# Designing a minibinder against a Spirosoma OmpA family protein

The site on this OmpA family protein from Spirosoma offered little to bury. It consisted mostly of loops rich in asparagine, serine and proline, with a phenylalanine and acidic residues on an adjoining helix. The chemical problem was to cover this largely polar surface while replacing the hydrogen bonds it would otherwise make with water.

Target sequence: MLIAPKGEPTQLKSIRFAQSKPELLPESQAELDQLLAFMNGNPKAEIELAGHTDNQGNFEENVQLSRLRVEAVKEYLVRNGIAASRVTAKGYGPSRPIASNNHEETRRLNRRVEFTVTKE

Starting minibinder, 92 residues: EVEVEEFSDPPNLARVKSKDFLILLKQPTEDPDLLEVNIYKRKNGEFYFEENYEFKRSYYDVLIEALKNAGGTYEDAKKVVEEVKEEEEAEQ

All structures and binding changes here were computed by modelling each complex, and none was measured. Each candidate carried mutations in the binder and was compared with the reference, the best design up to that point.

## 1. L to F at position 24, E to K at position 36

Binder L24 lay against target F59, while binder E36 hydrogen-bonded to the side chain and backbone of target N101. Predicted affinity decreased sharply, and both mutations were dropped. The model could not place this candidate reliably. Crowding by the new ring or the charge reversal could have been responsible.

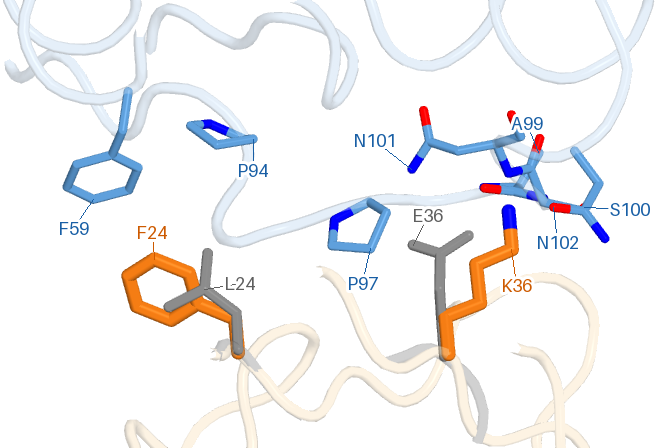
L24F and E36K laid onto the earlier pose near target F59 and N101, with old side chains gray, new ones orange and target residues blue. The close-ups each come from a single predicted structure, whose polar contacts are dashed; the description keeps to bonds found in a majority of the models.

## 2. N to Y at position 52

Binder N52, on strand 5, hydrogen-bonded to target N102. The candidate was expected to be a stronger binder and became the reference. Tyrosine rested on target N101 and N102 and hydrogen-bonded to S100 and the N101 backbone. Its ring probably covered more of the loop while its hydroxyl suited the polar surroundings.

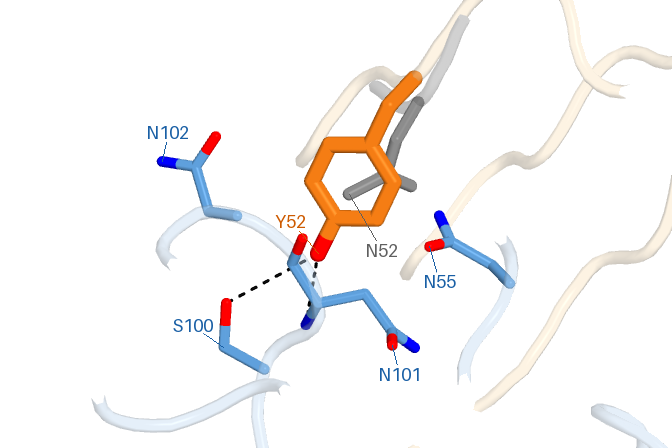
N52Y beside target S100, N101 and N102.

## 3. P to Q at position 11

Binder P11, in a loop, sat against target R96 and P97. Predicted affinity hardly moved, so proline stayed. Glutamine hydrogen-bonded to the backbone of both residues, but packing on P97 and the backbone bond from binder P10 to target R96 disappeared. The gains and losses may have cancelled.

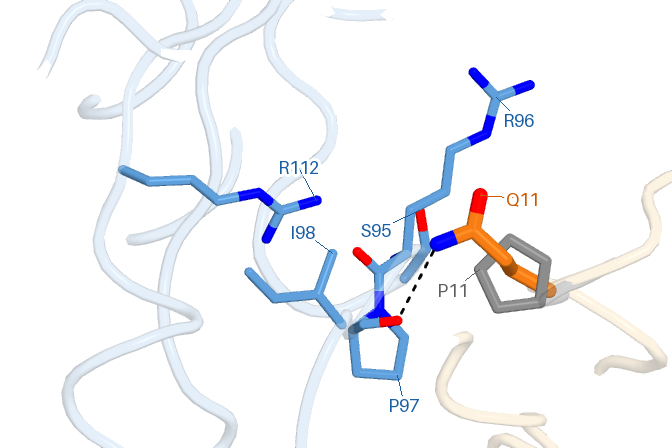
P11Q beside target R96 and P97.

## 4. N to T at position 38

On strand 4, binder N38 touched and hydrogen-bonded to target N55. Predicted affinity increased, and T38 joined the reference. Threonine made the same kinds of contact, so these did not explain the gain. Its branched side chain favors strands and may have steadied this one.

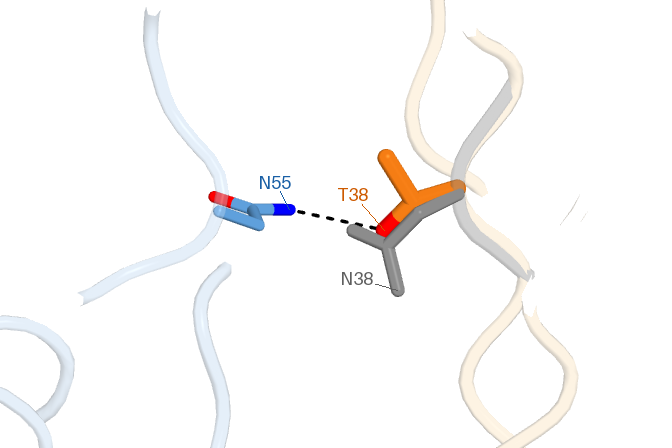
N38T beside target N55.

## 5. E to D at position 46

Binder E46 hydrogen-bonded to target N58 and touched E60, close to the negative charges of target E60 and E61. The candidate was expected to bind about as well as the reference and was set aside. Aspartate kept the bond and added packing on N58, but presumably did nothing to relieve the repulsion.

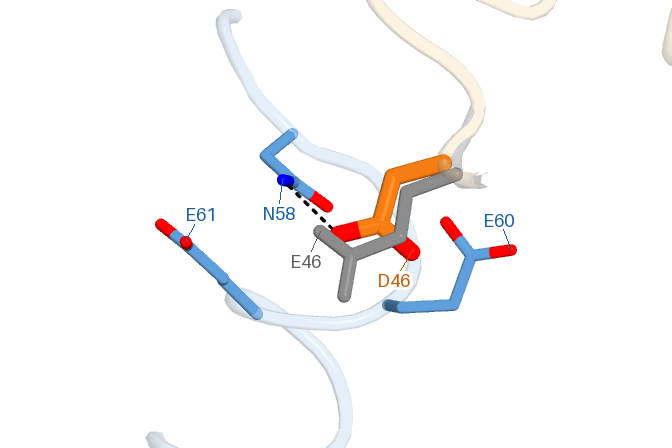
E46D near target N58, E60 and E61.

## 6. P to L at position 28, E to R at position 36

Binder P28 lay along target P97, I98 and A99, and binder E36 hydrogen-bonded to target N101. A much weaker binder was predicted, and neither mutation was kept. No dependable pose emerged. As in candidate 1, a positive charge at position 36 accompanied the decrease, though losing the loop-stiffening proline could also have caused it.

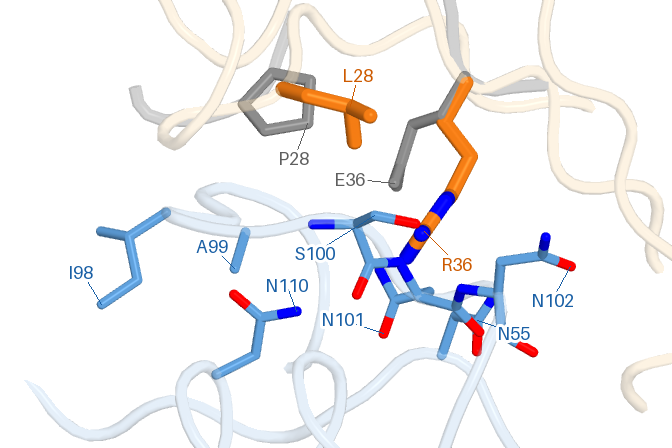
P28L and E36R laid onto the earlier pose near target I98, A99 and N101.

## 7. Y to W at position 40

Binder Y40, on strand 4, packed against target F59 and hydrogen-bonded to the target N55 backbone. Predicted affinity decreased steeply, so tyrosine remained. The complex could no longer be modelled with confidence. Tryptophan is bulkier and lacks the hydroxyl, which suggested that this spot depended on tyrosine's particular shape and bonding geometry.

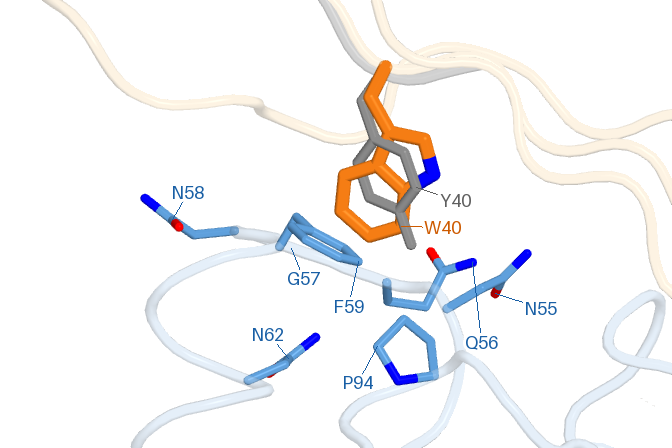
Y40W laid onto the earlier pose near target N55 and F59.

## 8. K to T at position 26, Y to W at position 48

Binder K26 lay against target S95 and P97, while binder Y48 touched and hydrogen-bonded to target N58. Together the mutations increased predicted affinity, and both entered the reference.

Threonine kept the lysine's contacts, and tryptophan gave up the hydrogen bond but covered target G57 as well as N58. Elsewhere, binder D9 gained a backbone bond to target R96, binder N12 reached target S95, and binder L24 reached target P94. A shorter residue at position 26 may have let the loop settle closer, but neither mutation was tested alone.

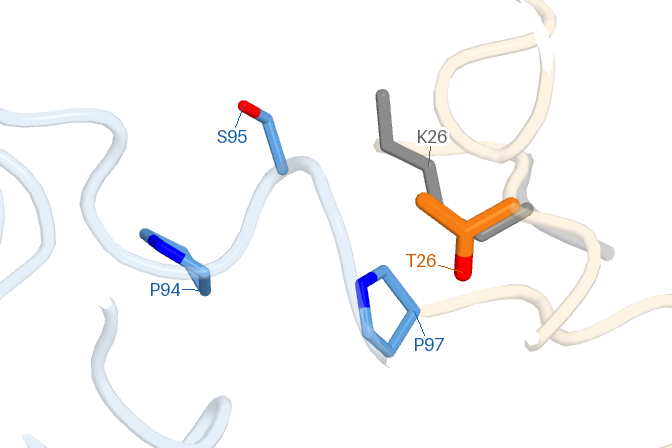
K26T beside target P94, S95 and P97.

## 9. E to Q at position 36, E to D at position 46

Binder E36 hydrogen-bonded to target N101, and binder E46 to target N58 beside the acidic helix. Predicted affinity was essentially unchanged, and the reference stood. Glutamine bonded to target N101 and the A99 backbone, while aspartate behaved as in candidate 5. Position 36 apparently did not need a negative charge to bond with this loop.

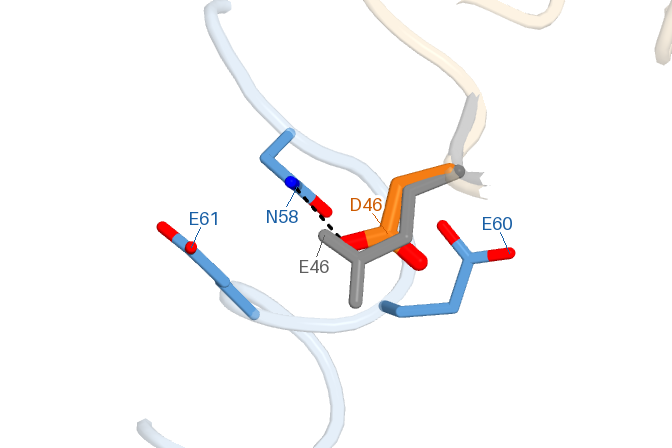
E46D near target N58, E60 and E61.

## 10. Y to N at position 52

This mutation reverted binder Y52, which covered target N101 and N102 and hydrogen-bonded to S100 and the N101 backbone. The candidate was expected to bind much like the reference, which kept its tyrosine. Asparagine bonded to target N55 and N102, and binder E36 and E54 gained contacts with the S100 to N102 loop. These neighbors may have compensated, so tyrosine's earlier advantage seemed to depend on the rest of the design.

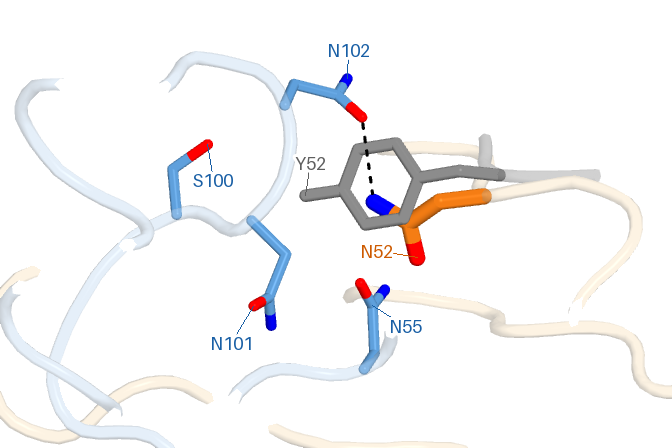
Y52N near target N55, S100, N101 and N102.

## 11. L to N at position 22

Binder L22, on strand 3, rested on target F59. There was no appreciable change in predicted affinity, and leucine was retained. Asparagine only grazed the ring, which suggested that this contact mattered little while binder L24 and Y40 were there to cover F59.

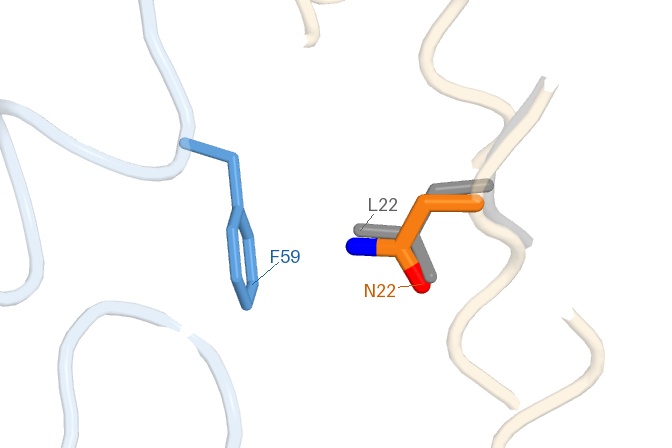
L22N beside target F59.

## 12. Y to R at position 40, E to Q at position 46

Binder Y40 engaged target F59 and the N55 backbone, and binder E46 hydrogen-bonded to target N58. The candidate was expected to be a far weaker binder and was discarded.

Arginine still touched F59 and bonded to the target N55 and G57 backbones. Glutamine removed the like-charge clash but only packed on N58. Farther away, binder D9 and P10 lost their bonds to target R96, including the D9 salt bridge. Candidate 7 made the loss of tyrosine a plausible cause, although Q46 could have contributed.

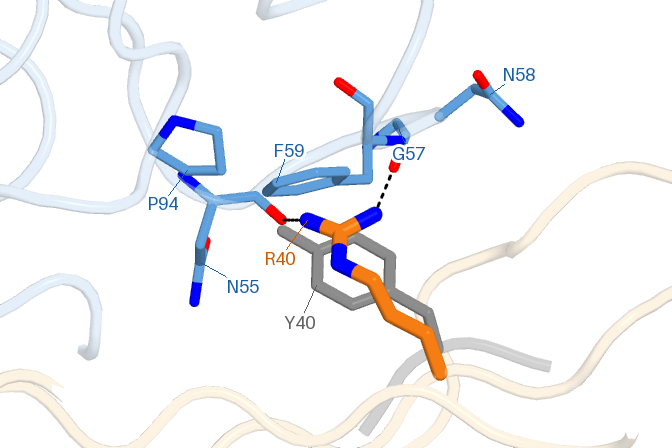
Y40R near target N55, G57 and F59.

## 13. P to F at position 11, P to G at position 28

Binder P11 touched target R96 and P97, and binder P28 spanned target P97 to A99. Predicted affinity decreased, so both prolines stayed. Phenylalanine touched only R96, and glycine scarcely reached P97. Backbone bonds from binder D9 and P10 to target R96, and from binder T29 to target P97, were lost. Looser binder loops were a likely reason, though neither mutation could be singled out.

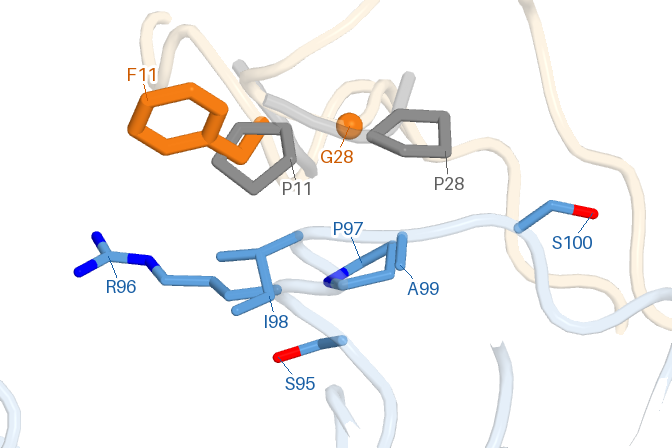
P11F and P28G along target S95 to S100.

## 14. E to Q at position 54

Binder E54, on strand 5, hydrogen-bonded to target S100 and lay against N102. Predicted affinity held steady, and the mutation was not adopted. Glutamine preserved both contacts, while nearby binder Y52 shifted its bonding to the target N102 backbone. With uncharged partners here, an amide evidently served as well as a carboxylate.

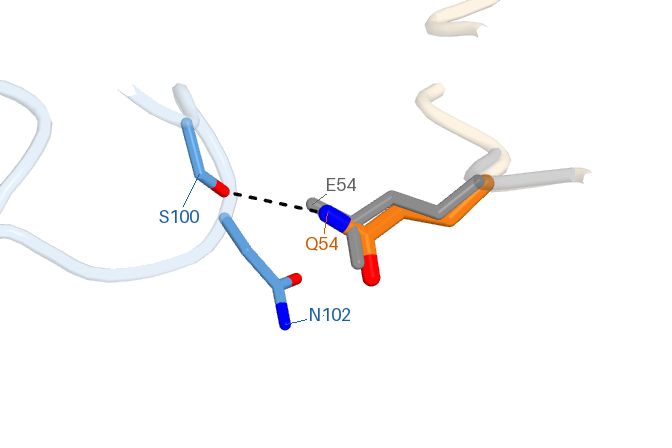
E54Q beside target S100 and N102.

## 15. L to V at position 24

Binder L24 bridged target F59 and P94. The candidate was expected to be neither stronger nor weaker, and leucine stayed. Valine lost P94 but kept F59, which binder R15 now touched too. A smaller aliphatic side chain appeared sufficient.

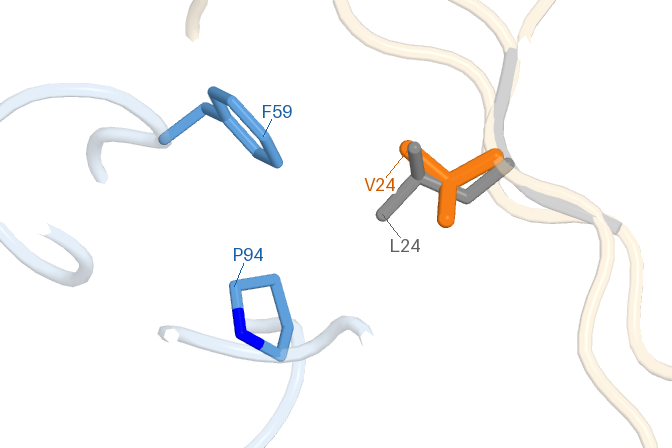
L24V near target F59 and P94.

## 16. L to F at position 34

Binder L34, on strand 4, leaned on target S100. Predicted affinity stayed about level, leaving the reference in place. Phenylalanine found no consistent partner on the target, so the contact between leucine and the small, polar serine was probably worth little.

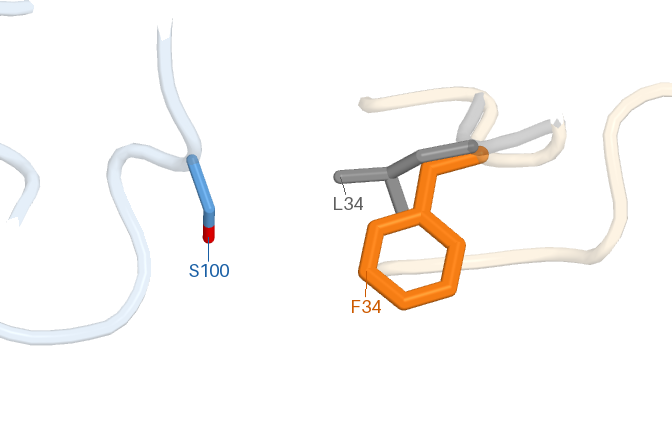
L34F near target S100.

## 17. T to Y at position 26, Q to L at position 27

Binder T26 sat against target S95 and P97, whereas binder Q27 only brushed P97. A large decrease in predicted affinity followed, and both mutations were dropped. Tyrosine touched P97 alone, leucine remained marginal, and binder D9 and P10 lost their bonds to target R96, salt bridge included. The bulky ring may have pushed the loops apart, although an effect of L27 could not be excluded.

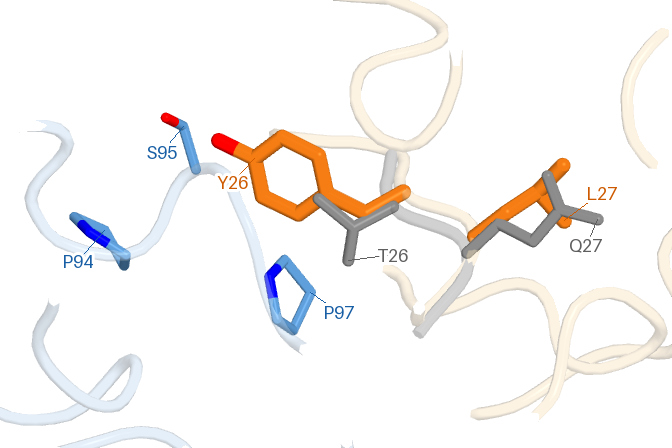
T26Y and Q27L near target P94, S95 and P97.

## 18. L to I at position 34, F to V at position 49

Binder L34 touched target S100. Binder F49 covered target N55, Q56 and G57, and paired its backbone with that of G57. Expected binding was comparable to the reference, and neither mutation was carried forward. Isoleucine hardly met S100, and valine lost N55 but kept the rest. The backbone pairing at position 49 may have mattered more than the ring.

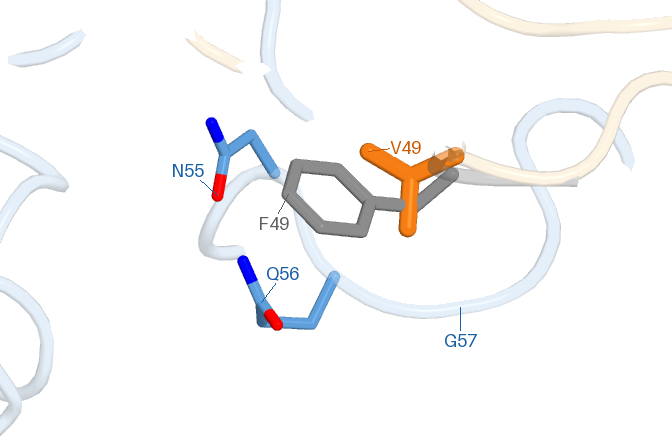
F49V beside target N55, Q56 and G57.

## 19. E to A at position 30, W to R at position 48

Binder E30 packed on target I98 and formed a backbone bond with it, while binder W48 covered target G57 and N58. Predicted affinity showed no clear shift, so the reference was kept. Alanine retained the backbone bond, and arginine made only glancing contact. Neither original side chain seemed essential, although binder E46 also lost its like-charge contact with target E60, which may have offset some cost.

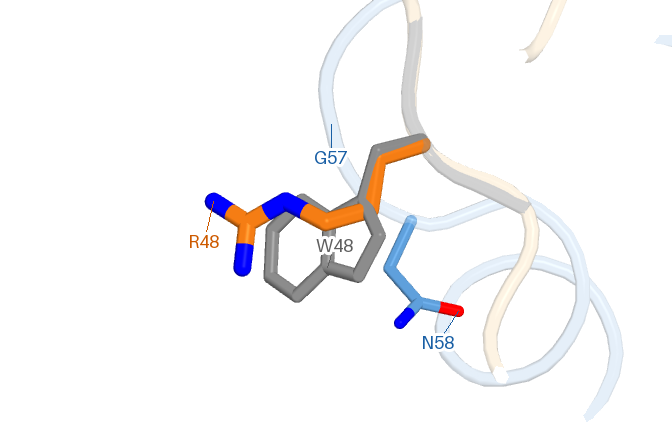
W48R near target G57 and N58.

## The resulting design and what the target wants

The best design was candidate 8, carrying K to T at position 26, N to T at position 38, Y to W at position 48 and N to Y at position 52. Its interface was modelled confidently, and it was expected to be a much stronger binder than the starting design.

Final sequence: EVEVEEFSDPPNLARVKSKDFLILLTQPTEDPDLLEVTIYKRKNGEFWFEEYYEFKRSYYDVLIEALKNAGGTYEDAKKVVEEVKEEEEAEQ

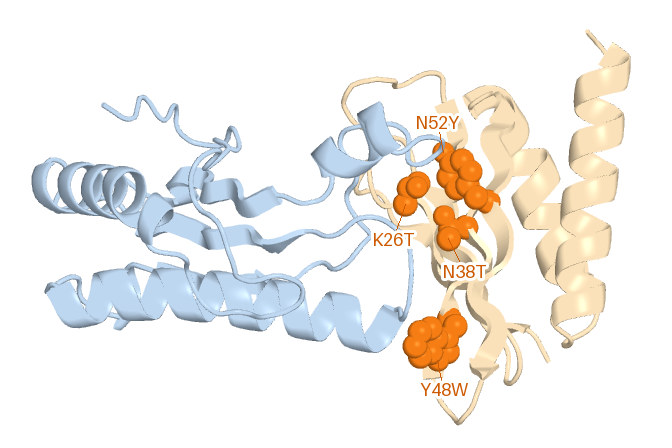
The whole final complex, with the target pale blue, the binder pale orange and side chains that differ from the start as orange spheres.

The predictions favored a binder that met both target loops backbone to backbone, with binder F47 and F49 pairing with target F59 and G57, and binder T29 and E30 with target P97 and I98. On the first loop, they favored tyrosine at binder position 40, against target F59 and the N55 backbone, and threonine at position 38, beside N55. On the second, they favored a compact residue at binder position 26, proline at 28 and an intact salt bridge from binder D9 to target R96. Toward target S100 to N102, hydrogen-bonding side chains suited binder positions 36, 52 and 54, without any evident need for charge.

Binder positions 11, 22, 24, 30, 34, 46, 48 and 49 each accepted at least one substitution with little predicted change. The clearest mutation to avoid was tryptophan at position 40. Arginine at 40, a positive charge at 36, an aromatic ring at 24 or 26 and replacement of P28 also accompanied decreases in predicted affinity, but always alongside another mutation, so those warnings were less certain.